A nanobody against a Kitasatospora acyl carrier protein

An aspartate stands out on one helix of this acyl carrier protein from Kitasatospora, a negative charge at the end of a largely hydrophobic stretch. That helix is the site of a 113-residue nanobody, varied here by scripted replacements. Every structure and binding effect described is computed, and none has been measured.

Target sequence: MTDIASEQIPDVISQLVNLIAPTKKDRIGPDTKLVSELGYHSLAMVQMGLTLEDVFEFDGLPQERASALETVQEITDLVRELLDEGEGVLPTVDHLQSIVVPLGGDWPPAS

Starting nanobody: DVQLVESGGGLVQPGGSLRLSCAASESIAGIPTMAWYRQGPGEQRELVAVILPGGRKVYADSVKGRFTISRDNAKNMVYLLMSNLRPEDTAVYYCNRGTRPPWGQGTQVTVSS

Backbone model:
Amino acid sequence: MTDIASEQIPDVISQLVNLIAPTKKDRIGPDTKLVSELGYHSLAMVQMGLTLEDVFEFDGLPQERASALETVQEITDLVRELLDEGEGVLPTVDHLQSIVVPLGGDWPPAS
Amino acid sequence: DVQLVESGGGLVQPGGSLRLSCAASESIAGIPTMAWYRQGPGEQRELVAVILPGGRKVYADSVKGRFTISRDNAKNMVYLLMSNLRPEDTAVYYCNRGTRPPWGQGTQVTVSS
């Protein structure tokens, strides 16, 4: 049994963001914008929030904070902040795979 | 775990209407988000409609103005009212409290002339 390490959070977020994105990109960086570059509309933002709640087991992600996110890094920062506050947990690899595989991805990502 | 059972699907002509129901085995009053998904033949499951905490509703662009999600916490029911149905709406429809298993068996909607 293996848990995702906190150092891996940026990679997890980047994969989830791209898998949910209406416009997929080969490269996702911390400054990549959700709306203007990845095509996130209201439903995609909702799906992203629900997916984060499921992956990290957050007990209700604040919709105002989630809807205010503009970049991939801001998502990563929010997740780290919540985990540091004792909200949620880092997922196991099996749990993360159960979410990522149905979205068409793989963990760890194929290189 | 809350068990969710979908019903109300069927064969309908284009332009027709259907009301899907989702019955929960336990109270849904404490479940802030409820959603409907669908999966067409050979396609991945896609989010169609969601009720968020506070009652705000969000829809996929392909169904805006035609589908309405609602919930009745007293009856432990979630509904999807579908109007002006198109052949492209043909799919198995599922309700869920998030994005995670277990999924119900769903209810088949077939729109065919």

Numbering is sequential along each chain, without antibody conventions. The aspartate is the target's Asp54. Initially, the binder's CDR3 meets it through Thr99 and Arg100, while Thr99 and Thr33 of CDR1 rest on target Leu50. In CDR2, binder Val50, Leu52 and Val58 surround target Val46, and framework Leu47 lies against target Leu43 and Gln47. Each design is compared with the running best, at first the starting nanobody.

V50Y+Y59M is predicted to weaken binding greatly. In the starting binder, Val50 rests on target Val46 and Tyr59 only grazes target Leu43; with both replaced, no reliable complex emerges. A tyrosine ring may be too bulky for the valine's place, although the two CDR2 replacements cannot be judged separately.

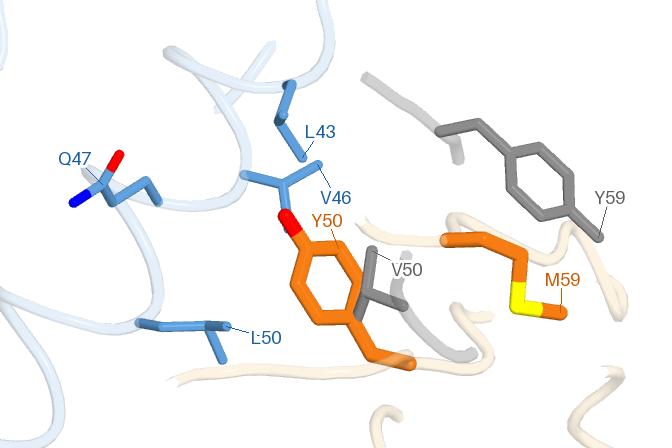
V50Y+Y59M near target Leu43, Val46, Gln47 and Leu50, with old side chains in gray, new ones in orange and target residues in blue. The close-ups each come from a single predicted structure, whose polar contacts are dashed; the text follows the consensus of the predictions, so the two can differ.

M34L+T99V is disfavored by the calculation, and its placement on the target is uncertain. Binder Met34, in CDR1, has no persistent target contact, whereas Thr99 hydrogen-bonds to target Asp54. Valine keeps threonine's shape but lacks its hydroxyl, a plausible cost, though an effect of Leu34 on the binder's fold is also possible.

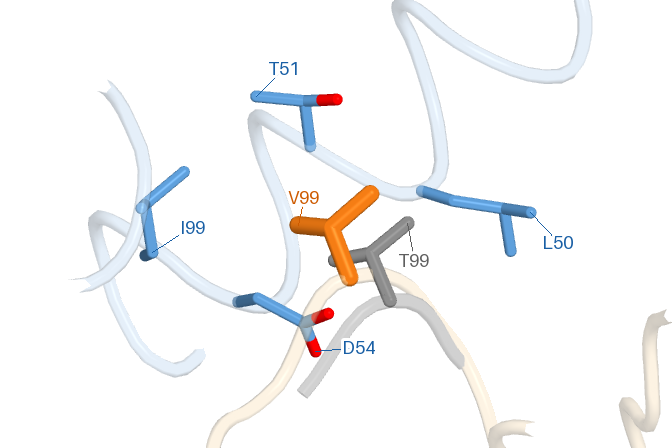
T99V with target Leu50, Thr51, Asp54 and Ile99.

V50T+T99I is predicted to impair binding severely, leaving no dependable model of the interface. The pair puts a hydroxyl where the binder meets hydrophobic target Val46 and removes one where it meets charged target Asp54. Either mismatch could be responsible.

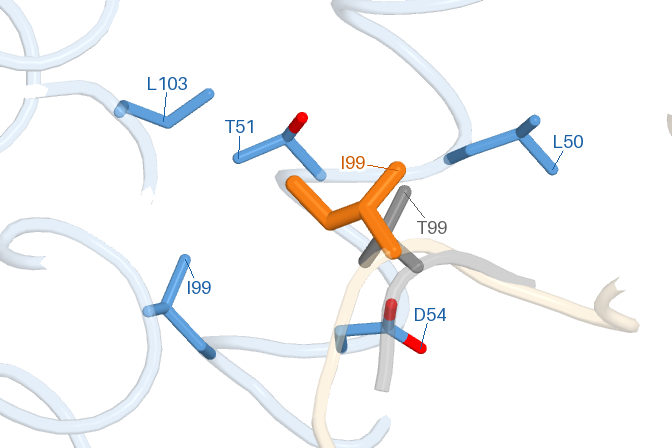
T99I with target Leu50, Thr51, Asp54, Ile99 and Leu103.

V50I+Y59K leaves predicted binding about the same and is not retained. Binder Ile50 keeps the contact with target Val46 and extends to target Leu50, while Lys59, like tyrosine, only brushes target Leu43. The binder shifts, gaining a backbone hydrogen bond from Thr99 to target Asp54 and a contact between Pro101 and target Ser98, but its Val58 leaves target Ser42. A slightly larger aliphatic residue appears acceptable at position 50.

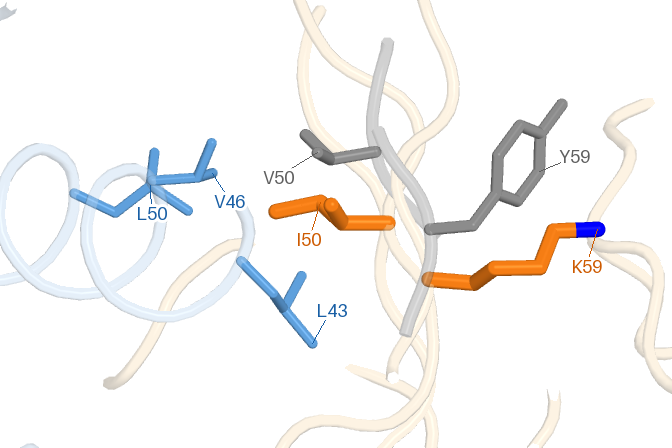
V50I+Y59K beside target Leu43, Val46 and Leu50.

L52S+V58T is inferior by the score and cannot be positioned with confidence. Both original CDR2 residues cover target Val46, and Val58 also reaches target Ser42 and Leu43. Serine and threonine probably make a poorer cover for this mostly nonpolar surface.

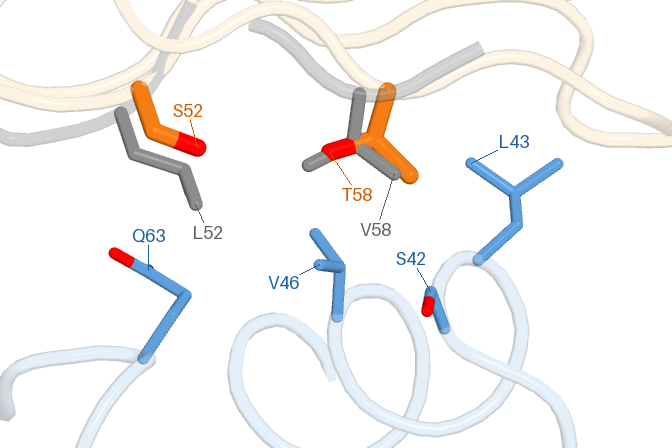
L52S+V58T with target Ser42, Leu43, Val46 and Gln63.

For L52I+V58I the calculation finds little difference, so the running best stands. Binder Ile52 still lies against target Val46; Ile58 gives up that contact but keeps target Ser42 and Leu43. Set beside the polar pair, this suggests that hydrophobic character matters more here than exact branching.

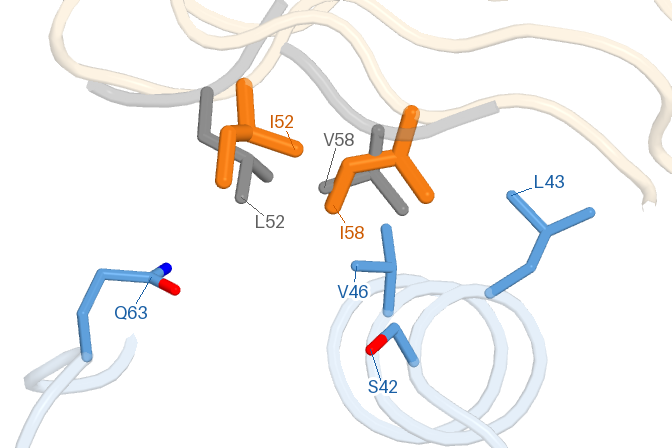
L52I+V58I with target Ser42, Leu43, Val46 and Gln63.

V50T+R100K is predicted to weaken binding, and the binder's orientation becomes uncertain. Lysine preserves the positive charge of binder Arg100, which lies against target Asp54, but lacks its broad guanidinium group. Since threonine again replaces the valine on target Val46, the loss cannot be assigned to the lysine.

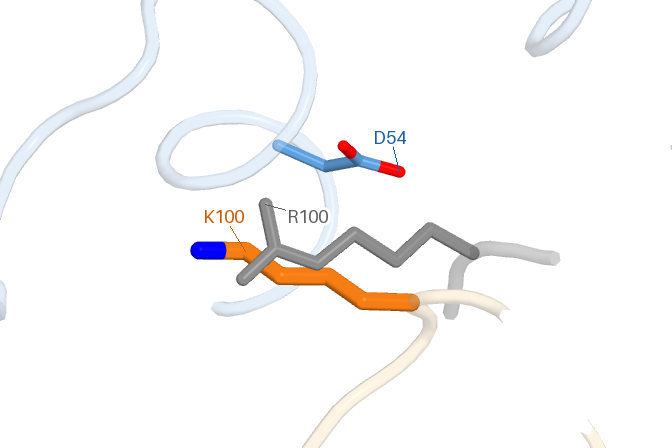
R100K beside target Asp54.

The calculation strongly disfavors V50T+Y59K, which yields no trustworthy complex. This design differs from the neutral V50I+Y59K only at binder position 50, so the gap between them belongs to threonine versus isoleucine. The likely reason is that a small polar side chain suits target Val46 poorly, in keeping with the other designs containing V50T.

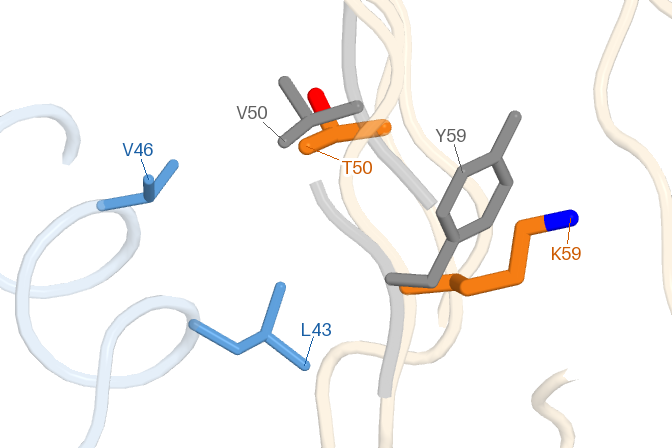
V50T+Y59K beside target Leu43 and Val46.

T33V makes no appreciable difference to predicted binding and is set aside. Valine in CDR1 rests on target Leu50 just as threonine does. The hydroxyl seems dispensable, and a methyl group in its place brings no evident benefit.

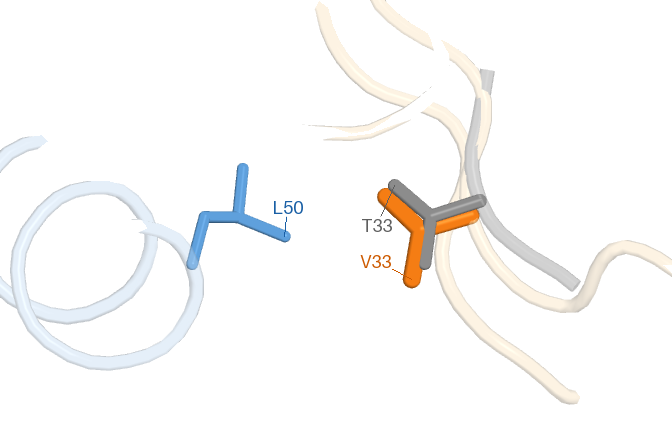
T33V beside target Leu50.

L52F is predicted to impair binding, with no well-defined arrangement of the partners. As a lone replacement it implicates binder position 52 directly. Leucine and isoleucine both fit against target Val46, so the difficulty is probably the size or rigidity of the ring.

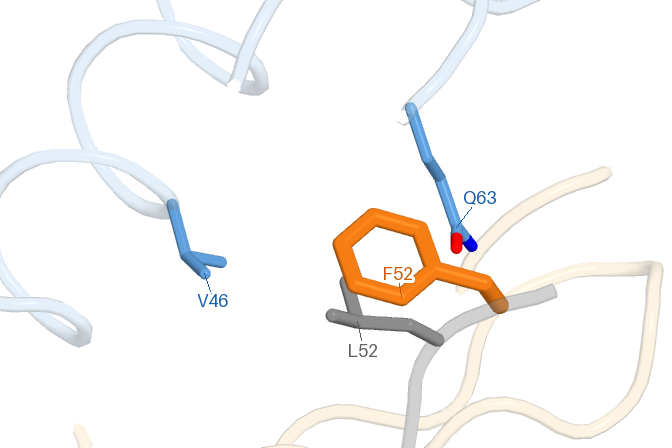
L52F with target Val46 and Gln63.

T33K is predicted to strengthen binding greatly and becomes the running best. Lysine keeps threonine's contact with target Leu50 and adds a salt bridge to target Glu53. Its hydrocarbon stem can lie on the leucine while its charged tip reaches the acid, which may explain a gain that valine does not provide.

The binder also shifts. Its framework Tyr37 meets target Leu103, and its Arg45 meets target Pro102 and Leu103. Binder Val50 leaves target Val46, Val58 leaves target Ser42, and Thr99 loses its hydrogen bond to target Asp54. Subsequent designs carry Lys33.

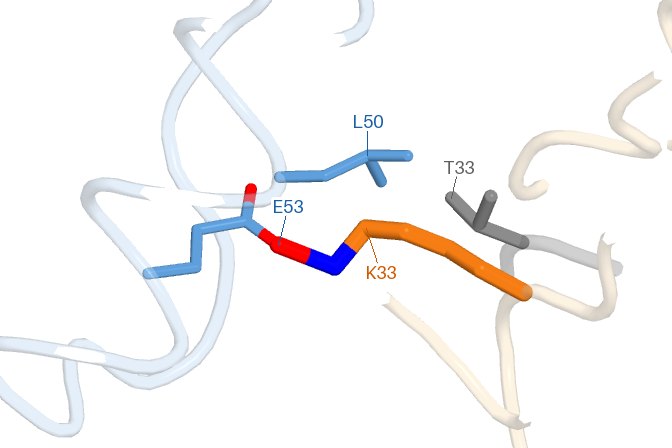
T33K with target Leu50 and Glu53.

Y59F is essentially neutral by the score and is not adopted. With or without its hydroxyl, this CDR2 ring makes only glancing contact with target Leu43. Binder Arg45 loses target Pro102 and Leu103, suggesting that those contacts contribute little.

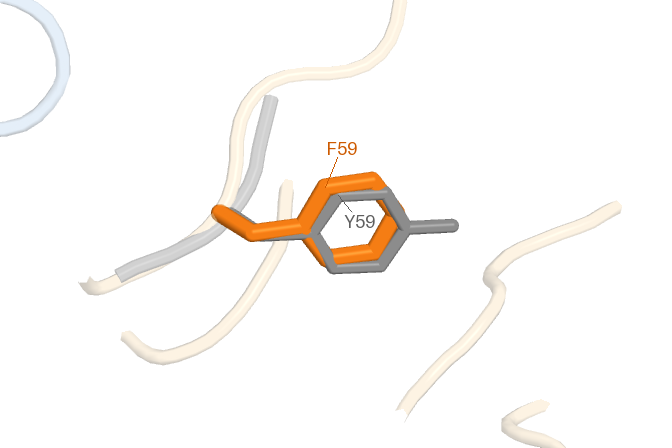
Y59F, with no target residue near enough to be drawn.

Y59F+R100Y is predicted to weaken binding. Because Y59F alone is neutral, the CDR3 replacement is the likely cause. In the running best, binder Arg100 forms a salt bridge with target Asp54; tyrosine gives this up and lies against Asp54 and target His95. Binder Lys33 gains a salt bridge to Asp54 and Thr99 a hydrogen bond to it, but Tyr37 and Arg45 lose their contacts in the target's Pro102–Leu103 region. The new polar interactions apparently do not offset the losses.

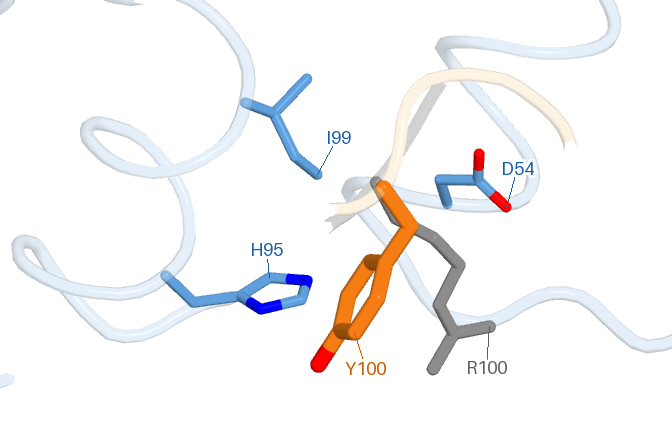
R100Y with target Asp54, His95 and Ile99.

P101A is strongly disfavored by the calculation. The CDR3 proline sits against target Ser98, which alanine scarcely reaches, and the framework contacts of Tyr37 and Arg45 with the target disappear. Proline also restricts the backbone, so it may both supply a contact and hold the loop in a useful shape.

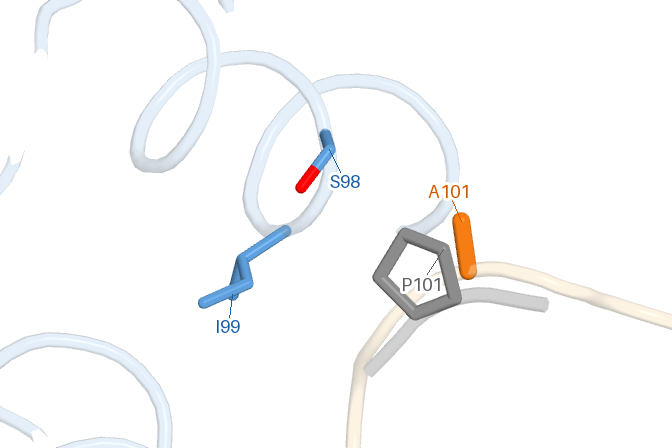
P101A with target Ser98 and Ile99.

With V58F, predicted binding is roughly unchanged, and valine is kept. The binder's Val58 touches target Leu43, whereas phenylalanine touches target Val46; binder Arg45 also loses target Pro102. Position 58 seems to have room for a ring, trading one hydrophobic partner for another.

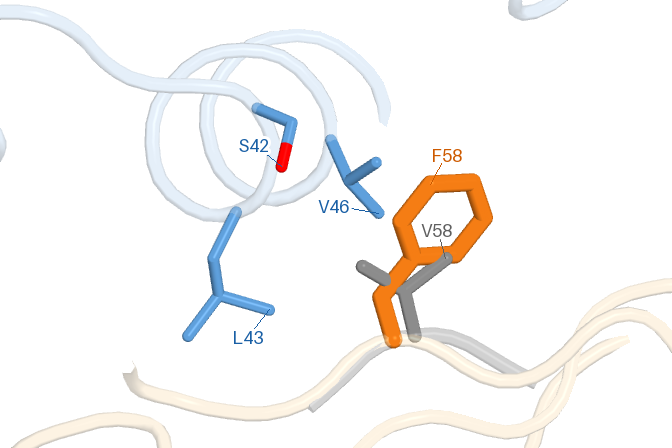
V58F with target Ser42, Leu43 and Val46.

G55D+R100L is predicted to improve binding substantially and becomes the running best. Neither glycine nor aspartate at CDR2 position 55 has a lasting target contact. Binder Leu100 gives up arginine's salt bridge but stays against target Asp54 and reaches target Ile99. Asp54 gains a salt bridge from binder Lys33 and a hydrogen bond from Thr99, though Thr99 no longer packs against it. Framework Trp103 meets target Leu103, while binder Arg45 loses target Pro102 and Leu103.

The design with Tyr100 gains the same polar interactions yet is disfavored, so leucine's fit against target Ile99 and the new framework contact are plausible sources of the advantage. An indirect contribution from binder Asp55 cannot be excluded, and both replacements are carried forward.

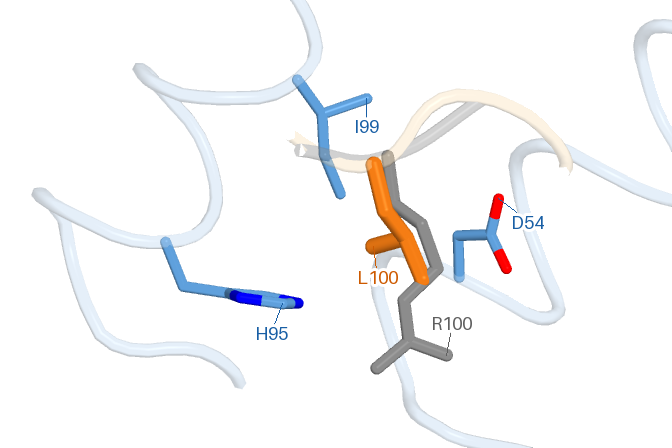
R100L with target Asp54, His95 and Ile99.

R97L+T99V is far inferior by the score. In CDR3, Arg97 only skims target Asp54, and leucine makes no sustained contact. Binder Val99 retains the backbone hydrogen bond to Asp54 but loses the side-chain one; it touches target Thr51, Asp54 and Ile99, where threonine packs against Thr51 and Leu103. Binder Tyr37 also leaves target Leu103. Removing both a hydroxyl and a positive charge near the aspartate is probably costly, though their shares are unresolved.

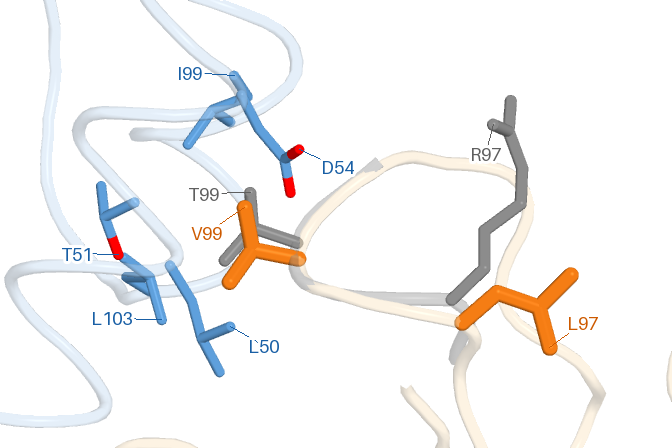
R97L+T99V with target Leu50, Thr51, Asp54, Ile99 and Leu103.

G98A+L100I is predicted to weaken binding markedly. Binder Ala98 presses on target Leu50, which glycine hardly touches, while Ile100 keeps target Asp54 but loses target Ile99. Binder Lys33 loses its salt bridge to Asp54, and Thr99 leaves target Thr51. An added methyl group or branching nearer the backbone could each disturb a closely fitted CDR3.

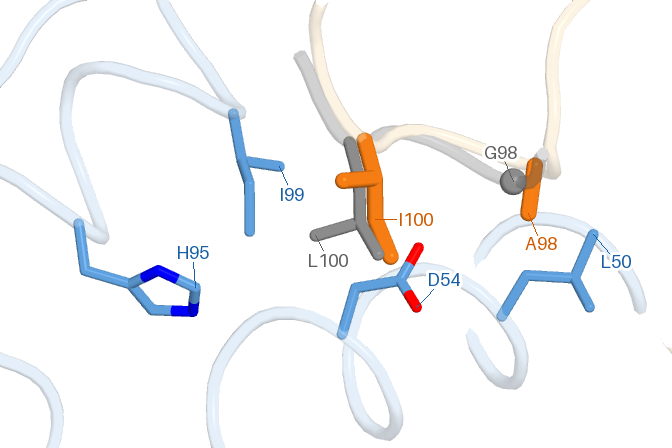
G98A+L100I with target Leu50, Asp54, His95 and Ile99.

The best design overall is therefore T33K+G55D+R100L, predicted to bind far more strongly than the starting nanobody, with a confidently modelled interface.

Final nanobody: DVQLVESGGGLVQPGGSLRLSCAASESIAGIPKMAWYRQGPGEQRELVAVILPGDRKVYADSVKGRFTISRDNAKNMVYLLMSNLRPEDTAVYYCNRGTLPPWGQGTQVTVSS

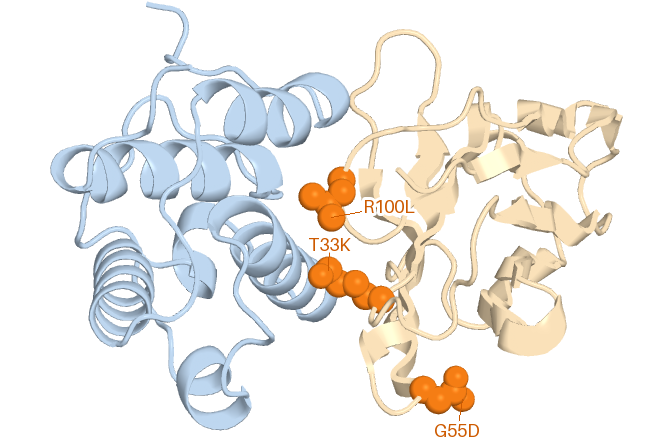
The final complex, with the target in pale blue, the binder in pale orange and side chains that differ from the start as orange spheres.

Against this target, the predictions favor a binder that covers the hydrophobic helix face and supplies partners for its acidic end. The clearest preference is for lysine at binder position 33, lying over target Leu50 and pairing with Glu53 and Asp54. In CDR3 the favored arrangement is Thr99, hydrogen-bonded to target Asp54; Leu100, reaching target Ile99; and Pro101, against target Ser98. Framework Tyr37 and Trp103 cover target Leu103, whose backbone hydrogen-bonds to binder Gln44. Around target Leu43 and Val46, the calculations favor hydrophobic side chains: aliphatic ones at binder positions 50 and 52, and either aliphatic or aromatic at 58, alongside framework Leu47.

The predictions argue against threonine at binder position 50, phenylalanine at 52, alanine at 101 and probably tyrosine at 100. With less certainty, because the evidence comes from paired replacements, they also discourage a ring at 50, polar residues at 52 and 58, loss of the Thr99 hydroxyl or the Arg97 charge, and departures from Gly98 and Leu100.